Scientist: The target is a Roadblock/LC7 domain-containing protein from Actinomycetota: MNAHAKHEGLPGEELGMPIDPGLDPAHEAEILVLTPRAPEPNDGIEMDADIAEYWELWSEQIGHALVPVLEKLEKSLPGFASAMICTADGFNLCTLGVEEEQVTRLSAMTSSLHSIADVMSTSVHEGDELLDVLSLSNGSSSTVLMAIRHLIIGQVLLWVTAENDTLGALLMRARVAARDVSSILRDR

The starting design is a 66-residue minibinder: SKRLARREYERKVRSTFAKHFMLARQTDDPDEKEEIANEMLAQLRDLGMTDDELAEARDWFKRFIN

Predicted structure:
Amino acid sequence: MNAHAKHEGLPGEELGMPIDPGLDPAHEAEILVLTPRAPEPNDGIEMDADIAEYWELWSEQIGHALVPVLEKLEKSLPGFASAMICTADGFNLCTLGVEEEQVTRLSAMTSSLHSIADVMSTSVHEGDELLDVLSLSNGSSSTVLMAIRHLIIGQVLLWVTAENDTLGALLMRARVAARDVSSILRDR
Amino acid sequence: SKRLARREYERKVRSTFAKHFMLARQTDDPDEKEEIANEMLAQLRDLGMTDDELAEARDWFKRFIN
């Protein structure tokens, strides 16, 4: 049991974050809503300094709204290990069960994986619905990536990993979570 | 390519929304917030949004501005 901050480089609770990583096993899965590094502020003409200046507030509000989806997902999967919601551009919105120092890297890797898979699946088709889901299996570990389209954000990516759950169970729960994301972002 | 055009459109939509969102947050006057929202919707329509999409964008804007 190394839940009480045996992890290197984490100074603990004086950081003022809402995260208590590993103080006890009951809190092992930590919820993080991090403001990622702002996207390239000049990615396009309309995304100049104004977008970079406002990203923090916008991403935090979206991330906080999505936390209940990850909490429900965790409770529905006995083998739940970690989950994350990010944009297709690799900016994190929220996580559960992911170490703080890994969040930015995992978000970027998820975005890259989605981009490659999307290109591979979009040969001659319209493409909007081509990549709904990507799954990976590695021994007893299964991972699902779901893509959700949003009118304003573009694409939102849901990443979830579970141990010792069947891929079918993980897929079913991930689809429910993706619908929940879509519903929350659409303002039912 | 179609992917590049889609990404540019999505980028313009995000930029338009973000600009107007932040302008609306700088005022407490509900009439001014509504004028800013209507300006946003006009620009989103110029980008190609349909009436149904504009209704959705307005609902989303209202959700976060209040």
């Amino acid at each position: 049991m190394n839940a009480h901050a045996k992890h290197e480089g984490l100074p603990g609770e004086e950081l003022g974050m809402p995260i208590d990583p590993g103080l006890d096993p009951a809190h092992e899965a930590e919820i993080l809503v991090l403001t990622p590094r702002a996207p390239e502020p000049n990615d396009g003409i309309e995304m100049d300094a104004d977008i970079a200046e406002y990203w923090e507030l916008w991403s935090e509000q979206i991330g906080h709204a999505l936390v209940p989806v990850l909490e429900k997902l965790e409770k529905s999967l006995p083998g739940f290990a970690s989950a994350m919601i990010c944009t297709a551009d690799g900016f994190n919105l929220c996580t559960l069960g992911v170490e703080e120092e890994q969040v930015t890297r995992l978000s970027a890797m998820t975005s890259s994986l989605h981009s490659i898979a999307d290109v591979m699946s979009t040969s001659v088709h319209e493409g909007d619905e081509l990549l709904d889901v990507l799954s990976l299996s590695n021994g007893s570990s299964s991972t699902v990536l779901m893509a959700i389209r949003h009118l304003i954000i573009g694409q939102v990516l849901l990443w979830v990993t579970a141990e010792n759950d069947t891929l079918g169970a993980l897929l079913m729960r991930a689809r429910v979570a993706a619908r929940d994301v879509s519903s929350i972002l659409r303002d039912r | 390519s179609k992917r590049l055009a889609r990404r540019e459109y999505e980028r313009k939509v995000r930029s338009t929304f973000a600009k107007h969102f932040m302008l609306a947050r700088q005022t407490d006057d509900p009439d001014e917030k509504e004028e800013i929202a209507n300006e946003m919707l006009a620009q989103l329509r110029d980008l190609g949004m349909t009436d149904d999409e504009l209704a959705e964008a307005r609902d989303w804007f209202k959700r976060f501005i209040n």

How does it sit?

Colleague: The structures and binding outcomes here are all computed predictions, not measurements. The binder uses its first and third helices. Its V13, F17, M49 and W60 gather around a target loop bearing the hydrophobic L151, I152 and I153, while its M22 rests against Y54 and L57 on a target helix. Binder R3, R6 and R14 form salt bridges with target D118, D128 and D89, respectively.

Scientist: Does R7N in the binder's first helix leave affinity intact?

Colleague: Yes, predicted affinity is intact. The arginine only grazes target S115, and asparagine finds no steady partner, so there seems little to lose. The starting design remains the incumbent, our best so far.

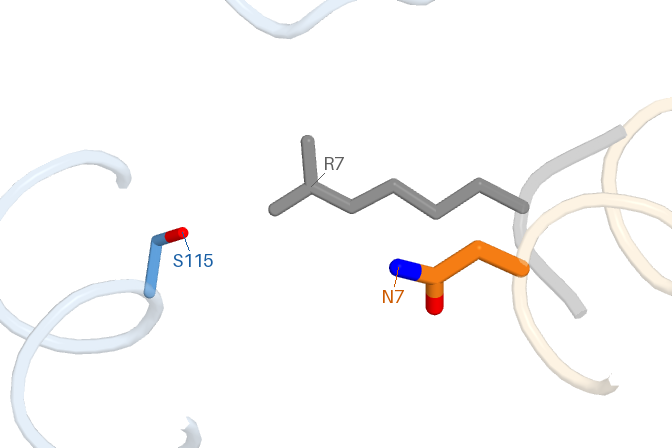
R7N beside target S115, with the old side chain gray, the new one orange and target residues blue. Only one of the repeated predictions is pictured each time, with dashes for its possible hydrogen bonds; the description keeps to bonds found in a majority of the models.

Scientist: What's the binding verdict on M22L?

Colleague: Indifferent: no real change is predicted, so it isn't kept. This first-helix position still touches target Y54 and trades L57 for D50. Either hydrophobic side chain appears to serve.

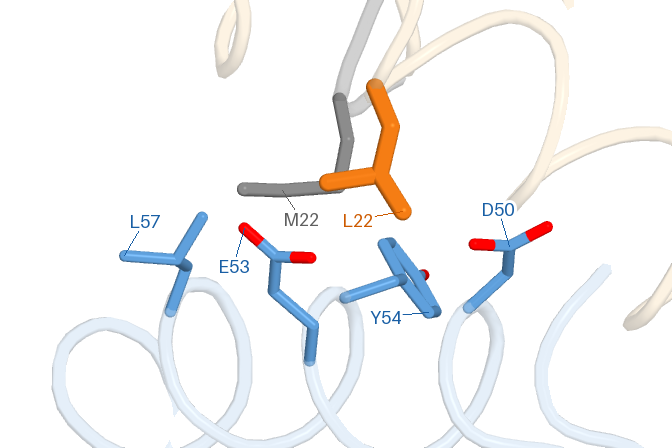
M22L with target D50, E53, Y54 and L57.

Scientist: Does R11P/E53K make this a better binder?

Colleague: No, a worse one in the prediction, and the incumbent stays. Binder position 11 has no steady target contact before or after, but proline may distort the first helix. In the third helix, lysine keeps the contact with target L151 while bringing a positive charge near target R149. The pose shifts, and either substitution could be responsible.

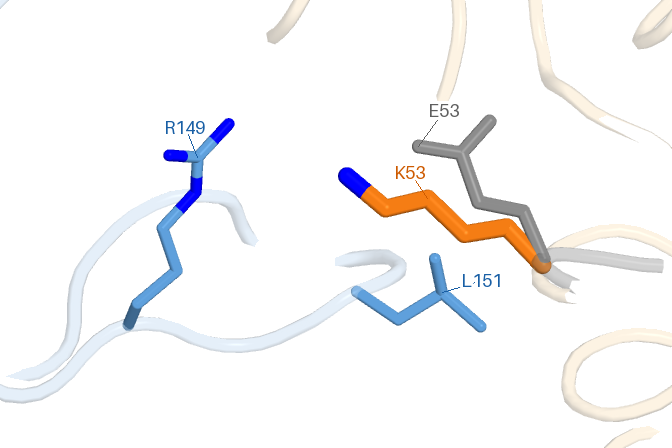
E53K with target R149 and L151.

Scientist: Does affinity survive W60L?

Colleague: Yes, it is predicted to be about the same, and the incumbent stands. The third-helix tryptophan touches target W58, I62, H150, I152, I153 and L185, whereas the smaller leucine only skims that area. Binder R14 gains contact with target W55, but the contacts don't really explain why so much packing is dispensable.

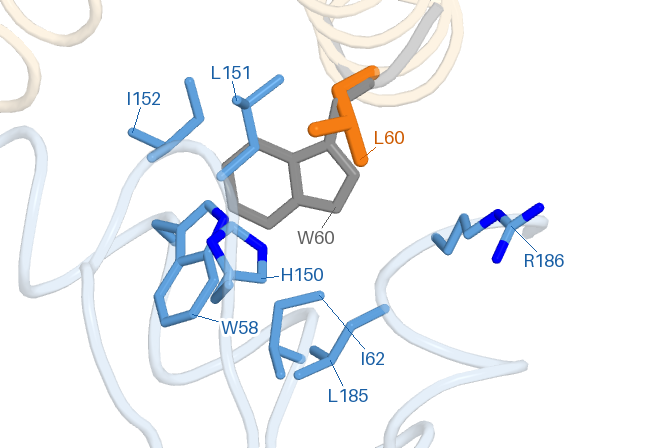
W60L with target W58, I62, H150, L151, I152, L185 and R186.

Scientist: What's the verdict on R3K?

Colleague: No real change in modelled binding, so R3 stays. Near the start of the first helix, lysine preserves the salt bridge to target D118. It gives up target V119, but touches L130 and hydrogen bonds to T122 and the D118 backbone, apparently an even trade.

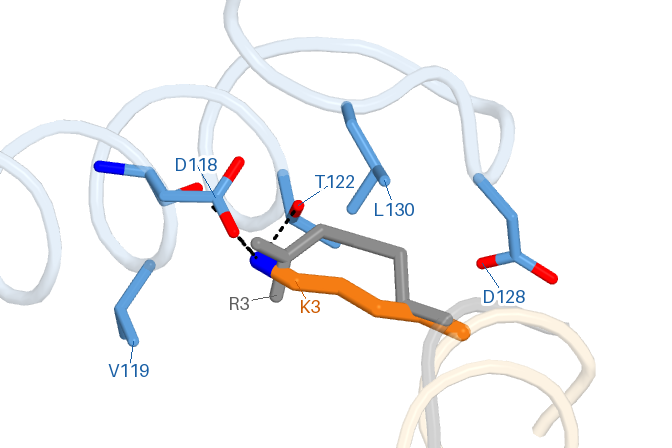
R3K with target D118, V119, T122 and L130, the old binder laid onto the new pose.

Scientist: Does A18I improve the binder?

Colleague: Yes, predicted binding is stronger, and this variant becomes the incumbent. Alanine on the first helix hardly reaches target I51 and Y54. Isoleucine nestles against both, and against target W55 and W58 too. Its larger, branched side chain probably fills space along this largely aromatic helix face, burying more nonpolar surface.

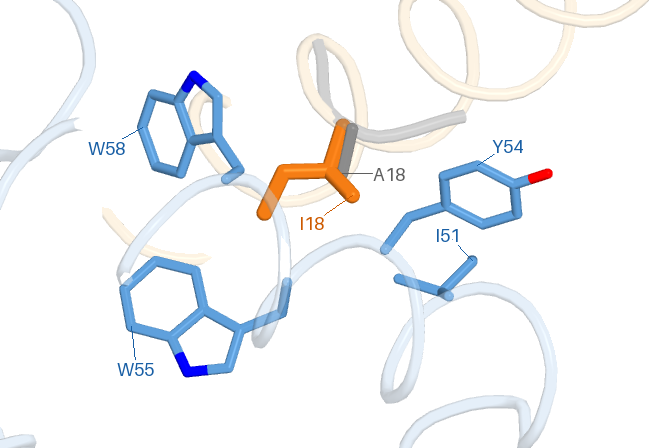
A18I with target I51, Y54, W55 and W58.

Scientist: With I18 in place, does E10R leave affinity intact?

Colleague: No, predicted affinity drops, so E10 stays. Both side chains reach from the first helix to target G154, but arginine puts a positive charge close to target R149. Repulsion is the likely cost.

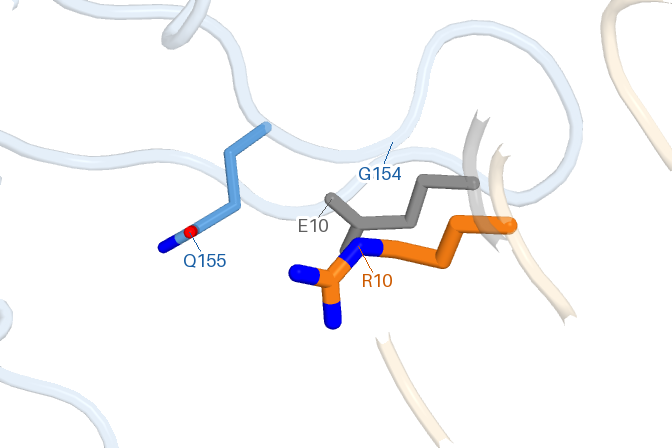
E10R with target G154 and Q155.

Scientist: What's the binding verdict on K2Y/F17M?

Colleague: Unfavorable: weaker binding is predicted, and neither first-helix substitution is kept. Tyrosine exchanges a salt bridge to target D128 for a hydrogen bond to D118 and contact with V119. Methionine keeps target I152 and adds L151, but loses W58. The pose shifts, and binder R14 and I18 lose target W58 as well. Leaving that tryptophan may be what hurts, though the two substitutions can't be judged separately.

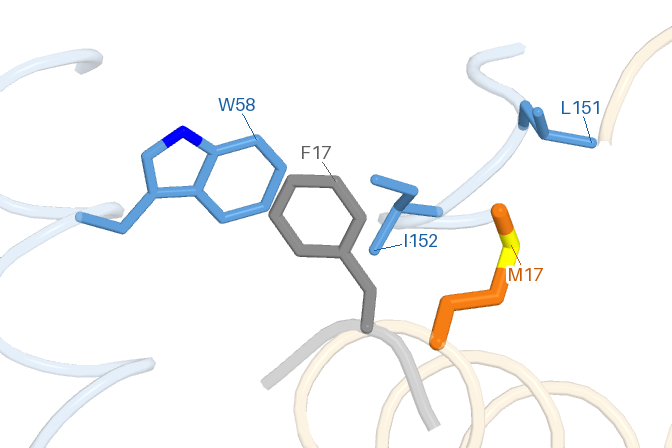
F17M with target W58, L151 and I152.

Scientist: Does R63M make a better binder?

Colleague: No, it's predicted to be about the same, and the incumbent holds. The third-helix arginine lies against target D187 and hydrogen bonds to its backbone, while methionine only brushes it. That bond may be worth little because water can replace it.

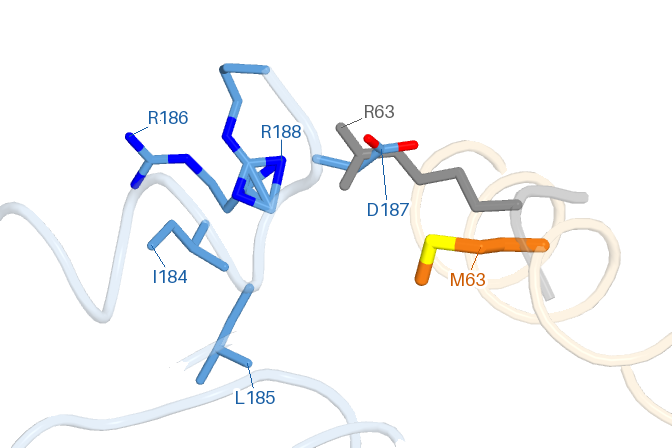
R63M with target I184, L185, R186, D187 and R188.

Scientist: Is affinity preserved with R3K/E53V?

Colleague: No, computed affinity falls, and the pair is dropped. Lysine trades target V119 for a salt bridge to D118 and a hydrogen bond to T122. Valine touches target L151 as glutamate does, but binder M49 loses its contact there. Since R3K alone is neutral in the starting design, suspicion falls on valine, which suits helices poorly. The background differs, however, so that remains an inference.

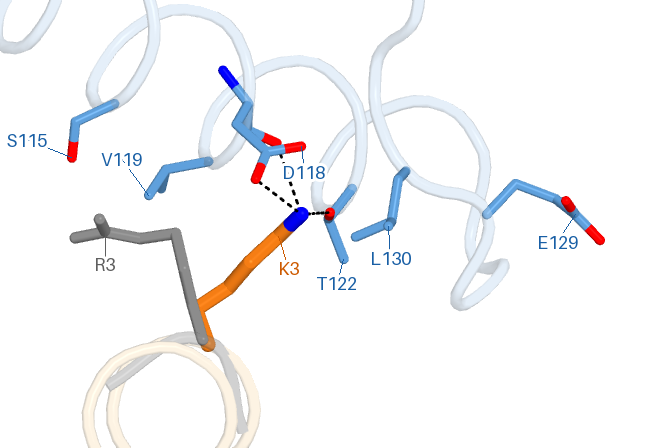
R3K with target D118, V119, T122 and L130.

Scientist: What's the verdict on I18L/W60P?

Colleague: Strongly unfavorable: predicted binding is far weaker, and the incumbent stays. Leucine retains target I51, W55 and W58 but loses Y54. Proline gives up the tryptophan's contacts with target W58, H150, I152 and I153 and its hydrogen bond to the L185 backbone, leaving a glancing touch on R188. Given that W60L is tolerated in the starting design, disruption of the third helix seems likelier than lost packing alone. I18L may contribute too.

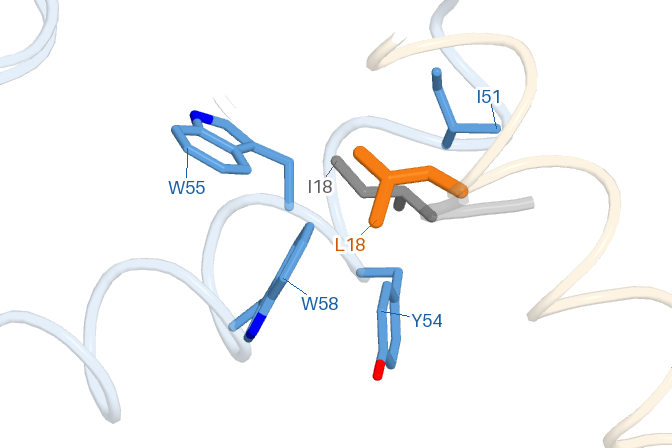
I18L with target I51, Y54, W55 and W58.

Scientist: Is the binder any better with R3M?

Colleague: No, expected binding is much the same, so it isn't carried forward. Methionine lies against target S115 and D118 in place of V119. Binder R7 gains hydrogen bonds to the target backbone at A88 and S111, while binder R14 and W60 lose some contacts. Position 3 doesn't appear to need a charge.

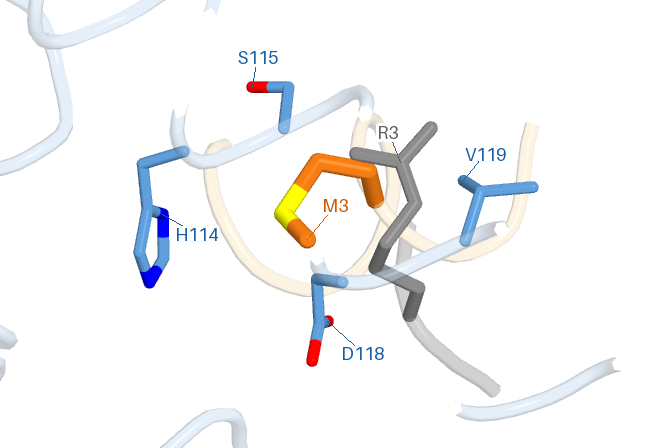
R3M with target H114, S115, D118 and V119.

Scientist: Does E53Q leave affinity intact?

Colleague: Yes, predicted affinity holds, and the incumbent is unchanged. Glutamine has nearly the shape of glutamate and meets target L151 just as it does. This suggests the negative charge is dispensable, and that its loss alone doesn't explain the variants carrying lysine or valine here.

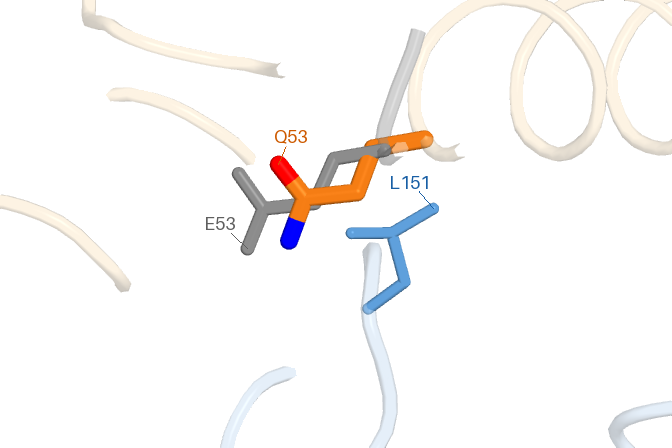
E53Q with target L151.

Scientist: What's the binding verdict on R6T/R14L?

Colleague: Favorable: stronger binding is predicted, and both first-helix substitutions join A18I in the incumbent. Threonine loses the arginine's contact with target L130 and finds no steady replacement. Leucine gives up the salt bridge to target D89, along with the packing and backbone hydrogen bond at I153, but stays against W55 and W58. Binder R11 now touches target D89. A nonpolar side chain may suit those tryptophans better than a charge that must shed water, though this pair alone can't assign credit.

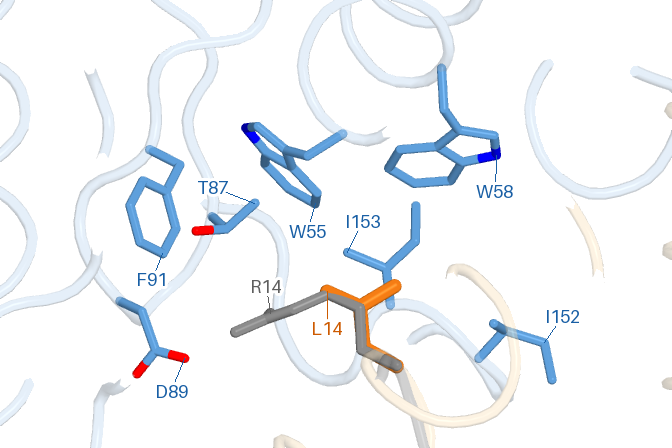
R14L with target W55, W58, D89, I152 and I153.

Scientist: Does T6R make this a better binder?

Colleague: Yes, the prediction improves, and this variant becomes the incumbent. Where threonine has no steady partner, the longer arginine reaches target L130 again. Binder L14 and S15 also gain target I51, and binder K19 meets target D50, although L14 loses target W55 and binder R7 loses a hydrogen bond to target S115. Since undoing R6T helps, the previous gain is best attributed to R14L.

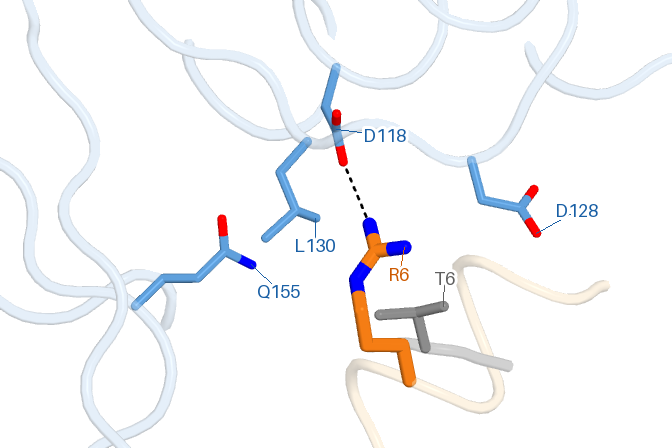
T6R with target D118, D128, L130 and Q155.

Scientist: Which design is best overall?

Colleague: The A18I/R14L variant, which is predicted to bind far better than the start and has a confidently modelled interface: SKRLARREYERKVLSTFIKHFMLARQTDDPDEKEEIANEMLAQLRDLGMTDDELAEARDWFKRFIN

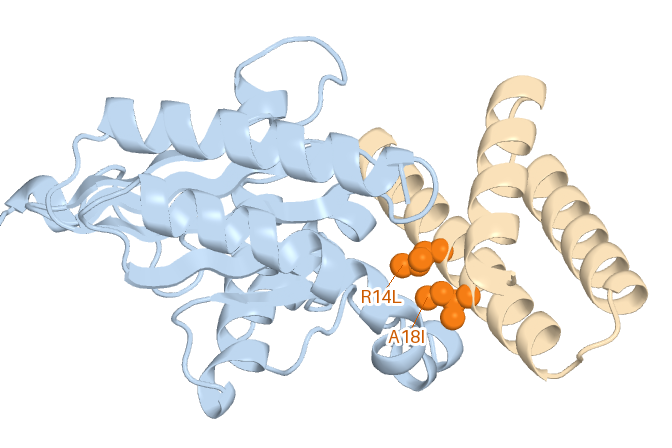
The final complex, with the target pale blue, the binder pale orange and the A18I and R14L side chains as orange spheres.

Scientist: So what does this target want from a binder?

Colleague: The predictions favor a hydrophobic first-helix face against target I51, Y54, W55, W58 and I152. Isoleucine at binder position 18 and leucine at 14 have the clearest support, even at the price of a salt bridge. Binder V13, F17, F21 and M22 extend that face, with leucine also tolerated at 22. Binder M49, E53 and E56 cover target L151, and glutamine serves at 53 too. Binder W60 and F64 meet target W58 and I62, although leucine can stand in at 60 in the starting design.

Around this core, the predictions favor arginine over threonine at binder position 6, while positions 3, 7 and 63 tolerate the single substitutions tried. They disfavor positive charge near target R149, most clearly at binder position 10 and possibly at 53. On the less certain evidence of paired substitutions, they also favor keeping proline out of the binding helices, avoiding valine at 53, and maintaining contact with target W58.